# Side-chain requirements of a minibinder against a CGNR zinc finger protein

The target was a CGNR zinc finger domain-containing protein from *Streptomyces*, of which the sequence used may represent one domain.

Target sequence: MSPSDPTPATTPEDVPPLNGEPLPLEFSNTVFPVRGTLRDGFRTPEHVSWWLRSCRHLFTTSLLEPDLAAVDETDAHCFVLLRDAARRLIDAHIRGHDPDPWDVAQVNRVSALGRPWPALRWEAGRRPAALHCSTAPPVVTVQAEIAQALVELLAGIAPTLPTACPAPGCVFFFDAARSRRQWCSQGCGNRARAARHYARHQSTTASGHSSI

Its site comprised an arginine-rich helix near the C-terminus, a cysteine-containing loop and a neighbouring patch of strand, loop and helix. The binder had 65 residues and three helices.

Starting binder sequence: GNEEKFKEDNKPYGVLFDILEEFEKEYPPEEGDDGSSEREARFNRNFDEFLAANPDAQARYDAMP

Predicted starting complex, target first:
């Protein structure tokens, strides 16, 4: 790889799906099933960088290729910790259960790490532009953005209705606000239908009679 | 949680979901899933046709506990 040219995104093995969910749900859906096993979409710095690149549009913070290249093992660990806390809190919220206070503290700690603010850039003879400033590096600032979006979702400020996908074998959350979605993706309906088909097949086979 | 649900769901359905993946190569999942009885009837017809056309899949399906 040329030091001055970012490589077009090399997709690491086992990347999470991008379902177009609001930021805190898309972030939480980085634990995902592959053929009977759960995979972690943040298991390496490369996976975190890939996800950040793929989800740039969800952040106010600018993520340039040097910022993505600088993601290290400590960053990946922080992403995993926040994601696991987010998943537990979203699940508790959906089920009406009390939160683990440790998870609440984690979200609040990360939320406080930075908040971008606009600064005006306007040179004579040019159009004015907004620069996005932060007290923290971009990789830290995006974690704060995620934590802040999660607070707004859980506190009912965001117009999001977080829902756990009911399909067999699915672990994803999706936004059911103002839509008639029953599943997080097109394939999950088929999982539910296949399970019902099998239940009927098993019942017919167990009786020893064909009534087809 | 969701991870425990995943583990329990995969105990009885691992083979079924392998067969479903094969089925979906021929019958890709439809967009705009409304959960209707018509959608379910269409799935059932297509799945039956797939199994009938694929004896290896039918045998694995029939052998499931």
């Amino acid at each position: 790889m040329s030091p001055s040219d970012p490589t077009p995104a090399t997709t690491p093995e086992d990347v999470p799906p991008l379902n177009g969910e609001p930021l805190p749900l898309e972030f939480s859906n980085t634990v995902f099933p592959v053929r009977g096993t759960l995979r972690d979409g943040f298991r390496t710095p490369e996976h975190v960088s890939w996800w950040l690149r793929s989800c740039r549009h969800l952040f106010t913070t600018s993520l340039l290729e040097p910022d993505l290249a600088a993601v290290d093992e400590t960053d990946a660990h922080c992403f995993v910790l926040l994601r696991d806390a987010a998943r537990r809190l979203i699940d508790a919220h959906i089920r009406g259960h009390d939160p683990d206070p440790w998870d609440v503290a984690q979200v609040n700690r990360v939320s406080a790490l930075g908040r971008p603010w606009p600064a005006l850039r306007w040179e004579a003879g040019r159009r004015p532009a907004a620069l996005h400033c932060s007290t923290a590096p971009p990789v830290v600032t995006v974690q704060a953005e995620i934590a802040q979006a999660l607070v707004e979702l859980l506190a009912g400020i965001a117009p999001t209705l977080p829902t756990a996908c009911p399909a067999p074998g699915c672990v994803f959350f999706f936004d059911a606000a103002r839509s008639r979605r029953q599943w997080c993706s097109q394939g999950c309906g088929n999982r539910a239908r296949a399970a019902r088909h099998y239940a009927r097949h098993q019942s017919t086979t167990a009786s020893g009679h064909s009534s087809i | 949680g969701n991870e425990e649900k995943f583990k329990e769901d995969n105990k009885p359905y691992g083979v079924l979901f392998d067969i479903l993946e094969e089925f979906e190569k021929e019958y890709p999942p439809e967009e705009g899933d409304d959960g209707s009885s018509e959608r379910e009837a269409r799935f059932n017809r297509n799945f039956d046709e797939f199994l009938a056309a694929n004896p290896d899949a039918q045998a694995r399906y029939d052998a499931m506990p």

Nothing was measured in the laboratory: every structure and every effect on binding came from computational prediction. Each design was made from, and compared with, the best so far, called the baseline. Mutations always refer to the binder.

## The chain ends and the face against the target helix

The first design was L20V+D62E+P65F. Binder L20 had rested against target N190, R191 and A194, D62 had hydrogen-bonded to target H201, and the P65 backbone to target Y198 and Q202. Predicted binding was on a par with the baseline, which was retained. The valine only grazed the target and the glutamate lost the bond, while the phenylalanine lay against target Y198, H201, Q202 and T205. Its added surface may have offset the losses.

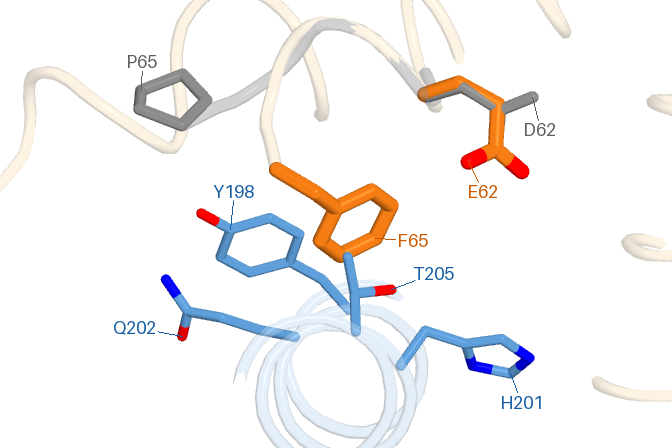
P65F and D62E near target Y198, H201, Q202 and T205, with the old binder laid onto the new pose; old side chains are gray, new ones orange and target residues blue. The close-ups each come from a single predicted structure, whose polar contacts are dashed; some don't hold up in repeat predictions, and the text doesn't count them.

N2P replaced an asparagine that hydrogen-bonded to the backbone of target V171 and touched F173. With it in place, modelled binding was about the same, and the baseline stood. The proline met target D91, V171 and F173, apparently trading a hydrogen bond for comparable packing.

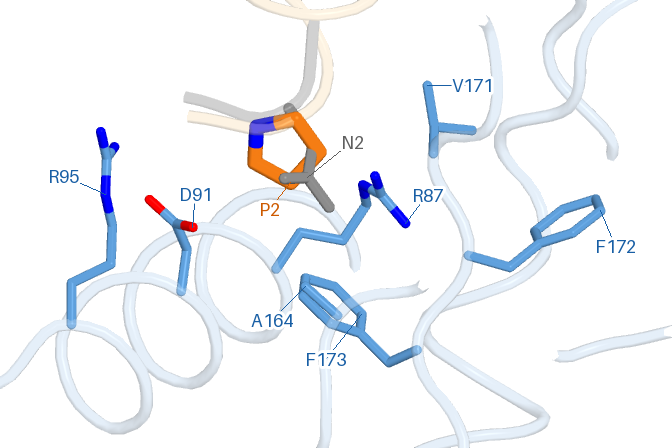
N2P among target residues including D91, V171 and F173.

P29D altered a loop proline lying against target Q186 and G187. The computed verdict was neutral, and the mutation was not kept. The aspartate still touched Q186 and hydrogen-bonded to target N190, which perhaps compensated for leaving G187.

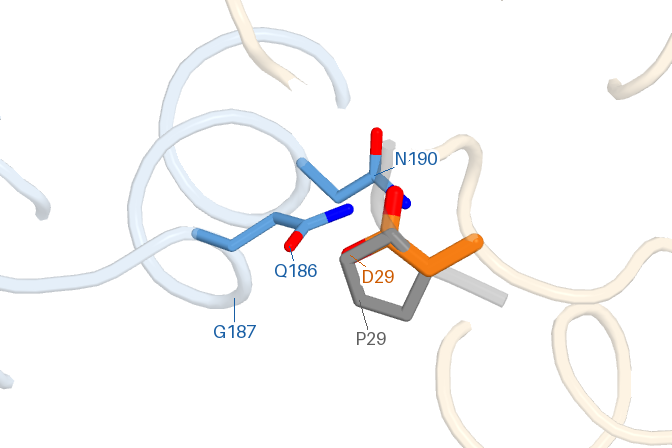
P29D beside target Q186, G187 and N190.

L20F+D34E+E40L changed the leucine against target N190, R191 and A194, a loop aspartate that skimmed Q182, and a glutamate that touched R193 and formed salt bridges with R196 and R200. The prediction was a large loss, and the design was discarded. The variant could not be placed reliably on the target. Crowding at position 20 and loss of charge pairing at position 40 were both plausible causes.

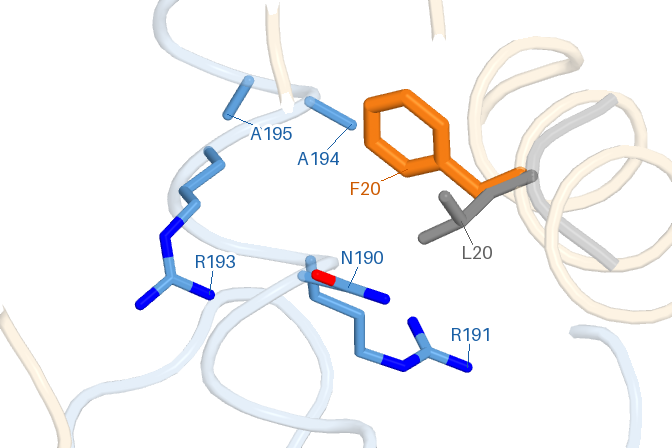
L20F near target N190, R191 and A194, with the variant laid onto the earlier design's pose.

## The first helix and the connecting loop

In E3H+N10W+G35P, the original glutamate had touched target L38, the asparagine had brushed target G36 and G169, and the glycine had brushed target Q182, W183 and R193. With these mutations, predicted binding was stronger, and the design became the baseline. The histidine stayed on L38, the proline met Q182, and the tryptophan spread across target R35, G36, G169 and R191. Binder D33 lost its salt bridge to R193 as other loop contacts formed. A broad ring suits exposed glycines and arginine stems, but no mutation could be credited individually.

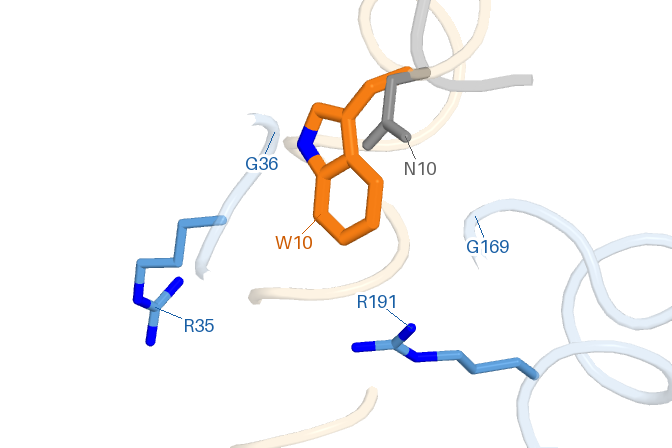
N10W with target R35, G36, G169 and R191.

L20W+E21T+E40N changed the same central leucine and two glutamates, E21 paired with target R35 and E40 with target R196 and R200. The computed verdict was a large loss, so the baseline stood. The tryptophan kept the leucine's neighbours, but both glutamates' salt bridges vanished, leaving the asparagine a hydrogen bond to target R193. Binder E24 also lost its bond to target N190. Reduced charge complementarity, perhaps with displacement by the bulky ring, was the likely reason.

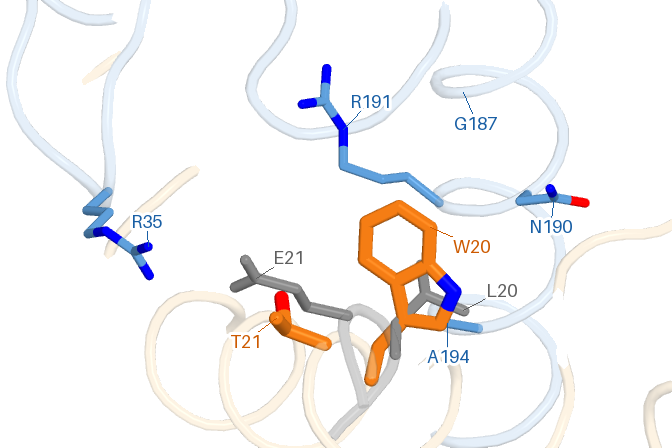
L20W and E21T near target R35, N190, R191 and A194.

N2P was then tried on this baseline, where the asparagine had no persistent target contact. The predicted result was parity, and it was not adopted. The proline made no lasting contact either, consistent with the lack of effect.

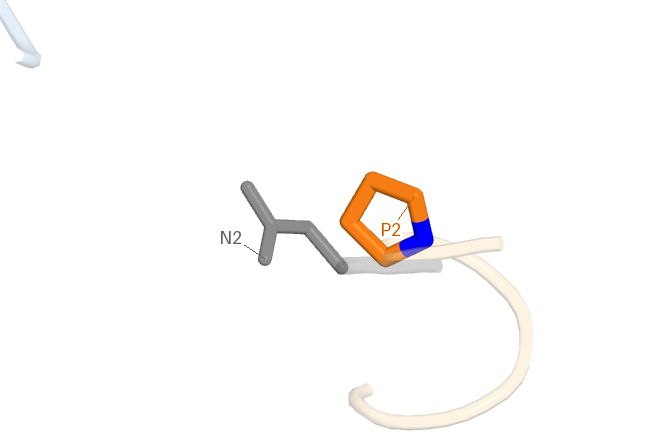
N2P, with no target residue close enough to be drawn.

N2P+P12R+P35G combined that mutation with replacement of P12, which lacked a stable contact, and reversion of P35, which touched target Q182. Modelled binding was stronger, and all three were carried forward. Binder P2 now met target D91, while R12 and G35 only skimmed target Q202 and Q182, respectively. Binder D9 gained contact with target P168 and G169, including a hydrogen bond to the G169 backbone. Since N2P alone had been neutral, the gain probably involved the other mutations. Removing a proline from within the first helix may have seated it better.

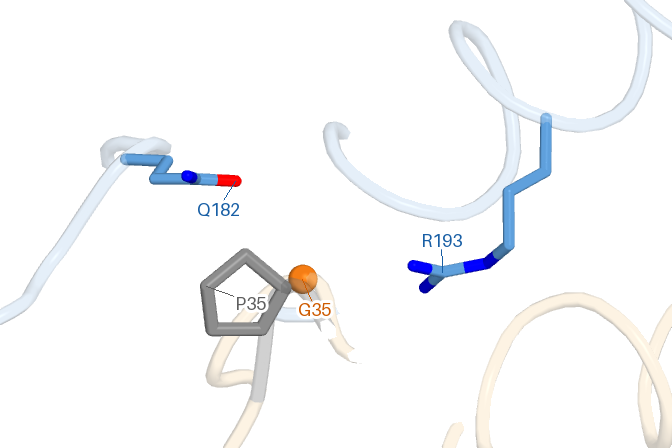
P35G near target Q182 and R193.

P2L exchanged the proline touching target D91. The computed verdict was neutral, and the proline stayed. The leucine reached target F173 as well as D91, suggesting that extra packing at this edge mattered little.

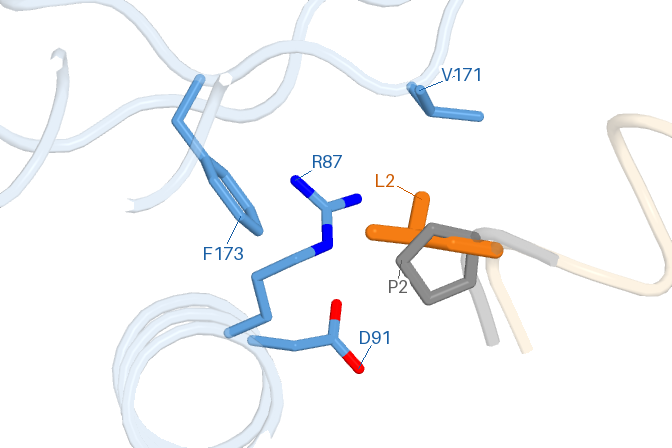
P2L beside target R87, D91, V171 and F173.

## Aromatic side chains on the first and second helices

In W10S+E31D+F47L, the tryptophan had covered target R35, G36 and G169 and hydrogen-bonded to the G169 backbone. Binder E31 had grazed target Q186, and F47 had rested on target H197. Predicted binding matched the baseline, which was kept. The serine only brushed G36, while the aspartate and leucine retained their predecessors' partners. New contacts from binder P2, K5 and F17 to target G169, C170 and V171 may have compensated for the missing ring.

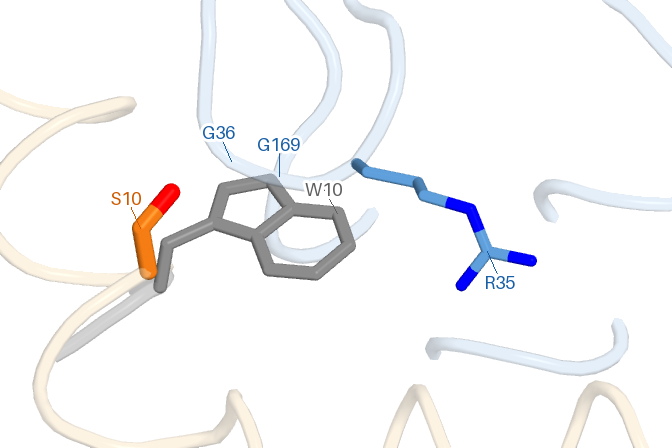
W10S near target R35, G36 and G169.

G1A+F43W+D62N changed a glycine lightly touching target D91 and R95, a phenylalanine against target N190, R193 and A194, and the aspartate bonded to target H201. Modelled binding was about the same, and none was adopted. The alanine skimmed R95 and the asparagine kept the H201 bond, which evidently needed no charge. The tryptophan preserved the phenylalanine's contacts, reached target H197 and hydrogen-bonded to N190, so this position appeared to have room for a larger ring.

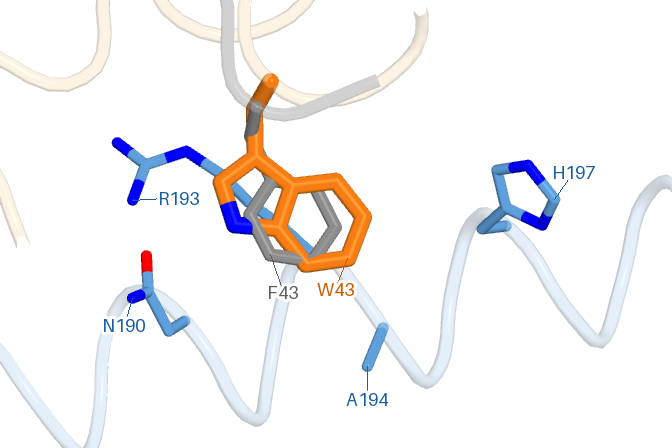
F43W against target N190, R193, A194 and H197.

W10S alone removed the ring covering target R35, G36 and G169. The computed verdict was neutral, and the tryptophan remained. The serine again just brushed G36; binder K5 gained a bond to the target C170 backbone, and binder D18 lost its salt bridge to R35. The tryptophan thus seemed dispensable in this baseline, despite having arrived in an improved design.

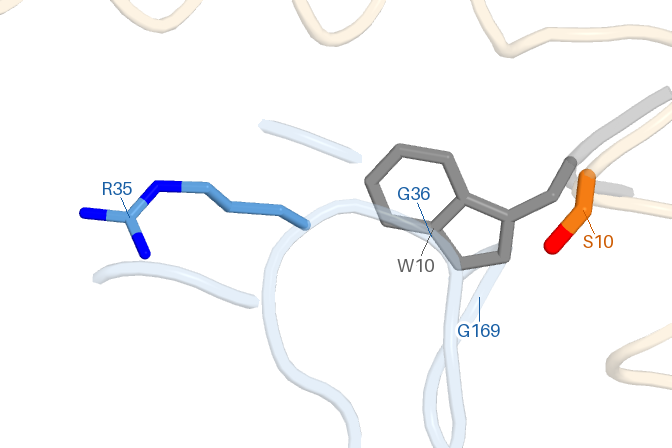
W10S on its own, beside target R35, G36 and G169.

## The N-terminal patch and the second helix

H3E restored the starting residue in place of a histidine that made only slight contact with target L38. The prediction was a gain, and this design became the baseline. The glutamate lay against L38 and formed a salt bridge with target R87, a pairing absent from the starting complex. Binder P2 also gained target V171 and F173, and binder K5 bonded to the target C170 backbone. The gain belonged to this single mutation, probably because its charge anchored the start of the helix.

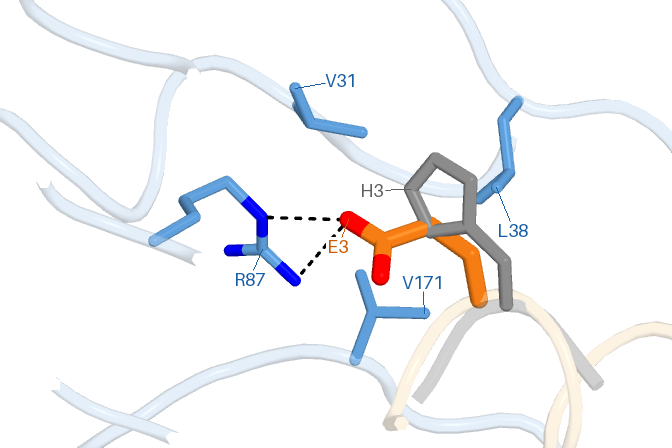
H3E among target V31, L38, R87 and V171.

K5Q+D9I+Y13S altered the face toward the target's cysteine-containing loop. Binder K5 had hydrogen-bonded to the backbone of target A167 and C170, and D9 to that of G169, while Y13 lay against target P168, A195 and Y198. Modelled binding was much weaker, and the design was dropped. The glutamine merely skimmed target R95, the isoleucine touched P168 without hydrogen bonding, and the serine had no lasting partner. Losing the backbone bonds and aromatic packing together probably loosened the helix.

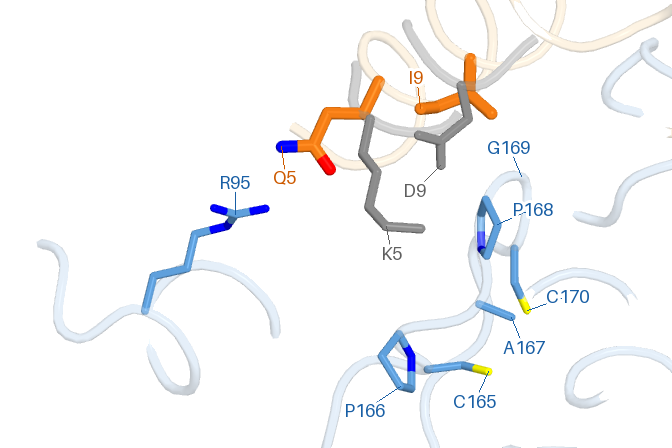
D9I and K5Q near target R95 and the loop from C165 to C170.

In P29Y+E40L+F43L, the proline had grazed target Q186 and N190, the glutamate had paired with R196 and R200, and the phenylalanine had covered N190, R193 and A194. The computed verdict was a large loss, leaving the baseline unchanged. No dependable bound arrangement emerged, so contacts could not explain the result. Every design that removed the charge of binder E40 had fared badly, which implicated its salt bridges, although it was never mutated alone.

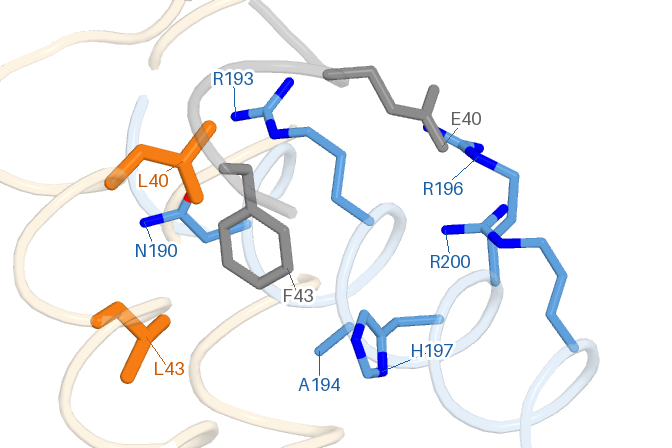
E40L and F43L near target N190, R193, R196 and R200, with the variant laid onto the earlier design's pose.

K5F+D18G+E31L replaced the lysine bonded to the backbone of target A167 and C170, an aspartate paired with target R35, and the glutamate skimming target Q186. Predicted binding showed a loss, and the design was set aside. The phenylalanine lay instead against target V31, D84 and R87, and binder P2 moved from target D91, V171 and F173 to V31 and L38. The glycine lost the salt bridge, while the leucine still only skimmed Q186. The shifted N-terminus, the missing charge and glycine's poor helix propensity could each have contributed.

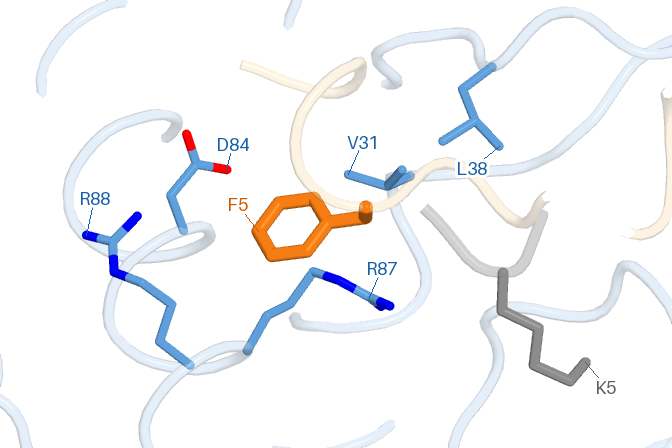
K5F near target V31, L38, D84 and R87, with the old binder laid onto the new pose.

E3M+F6T+P65V changed the glutamate paired with target R87, the proline whose backbone bonded to target Y198 and Q202, and a phenylalanine nestled among target P33, G36, T37, L38, G169 and V171. Modelled binding was much weaker, and the baseline was retained. The methionine only brushed L38, the threonine reached just G36 and L38, and the valine kept only the Y198 bond. An underfilled pocket and the missing salt bridge probably explained much of the loss.

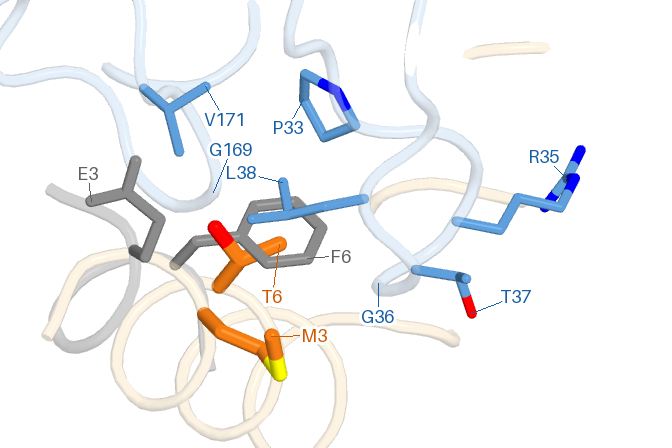
F6T and E3M near target P33, G36, T37, L38, G169 and V171.

## What the target favors in a binder

The best design overall was the one produced by H3E, which differed from the start by N2P+N10W+P12R. Its predicted binding was far better than the starting binder's, and its interface was modelled with confidence.

Final binder sequence: GPEEKFKEDWKRYGVLFDILEEFEKEYPPEEGDDGSSEREARFNRNFDEFLAANPDAQARYDAMP

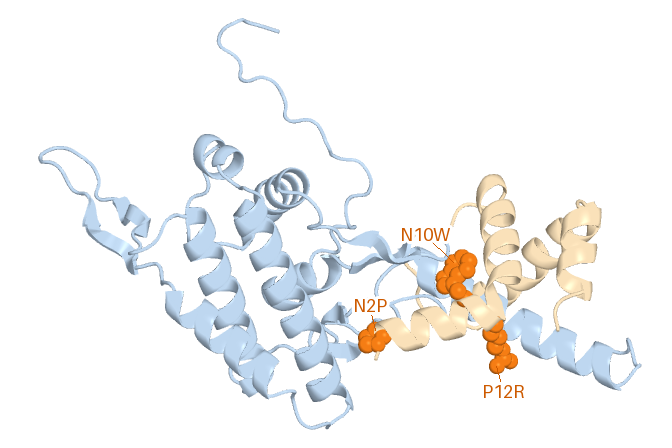
The whole final complex, with the target pale blue, the binder pale orange and the side chains that differ from the start as orange spheres.

The predictions favored acidic binder residues opposite the target's arginines. The clearest case was E3 with target R87; combined mutations also supported E40 with target R196 and R200, and D18 and E21 with target R35. They likewise favored binder K5 and D9 for hydrogen bonding to the backbone of the cysteine-containing loop, aromatic rings at positions 6 and 13, and a modest aliphatic side chain at 20 against target A194. Position 43 accepted phenylalanine or tryptophan. These preferences too were inferred from designs with several mutations.

Binder positions 2, 10, 47 and 62 tolerated the substitutions tried, and extra contacts alone did not ensure a predicted gain. The predictions argued against neutralizing the arginine-facing acids, replacing K5 or D9, shrinking the rings at 6, 13 or 43, placing an aromatic residue at 20 and, more tentatively, keeping a proline at 12 within the first helix.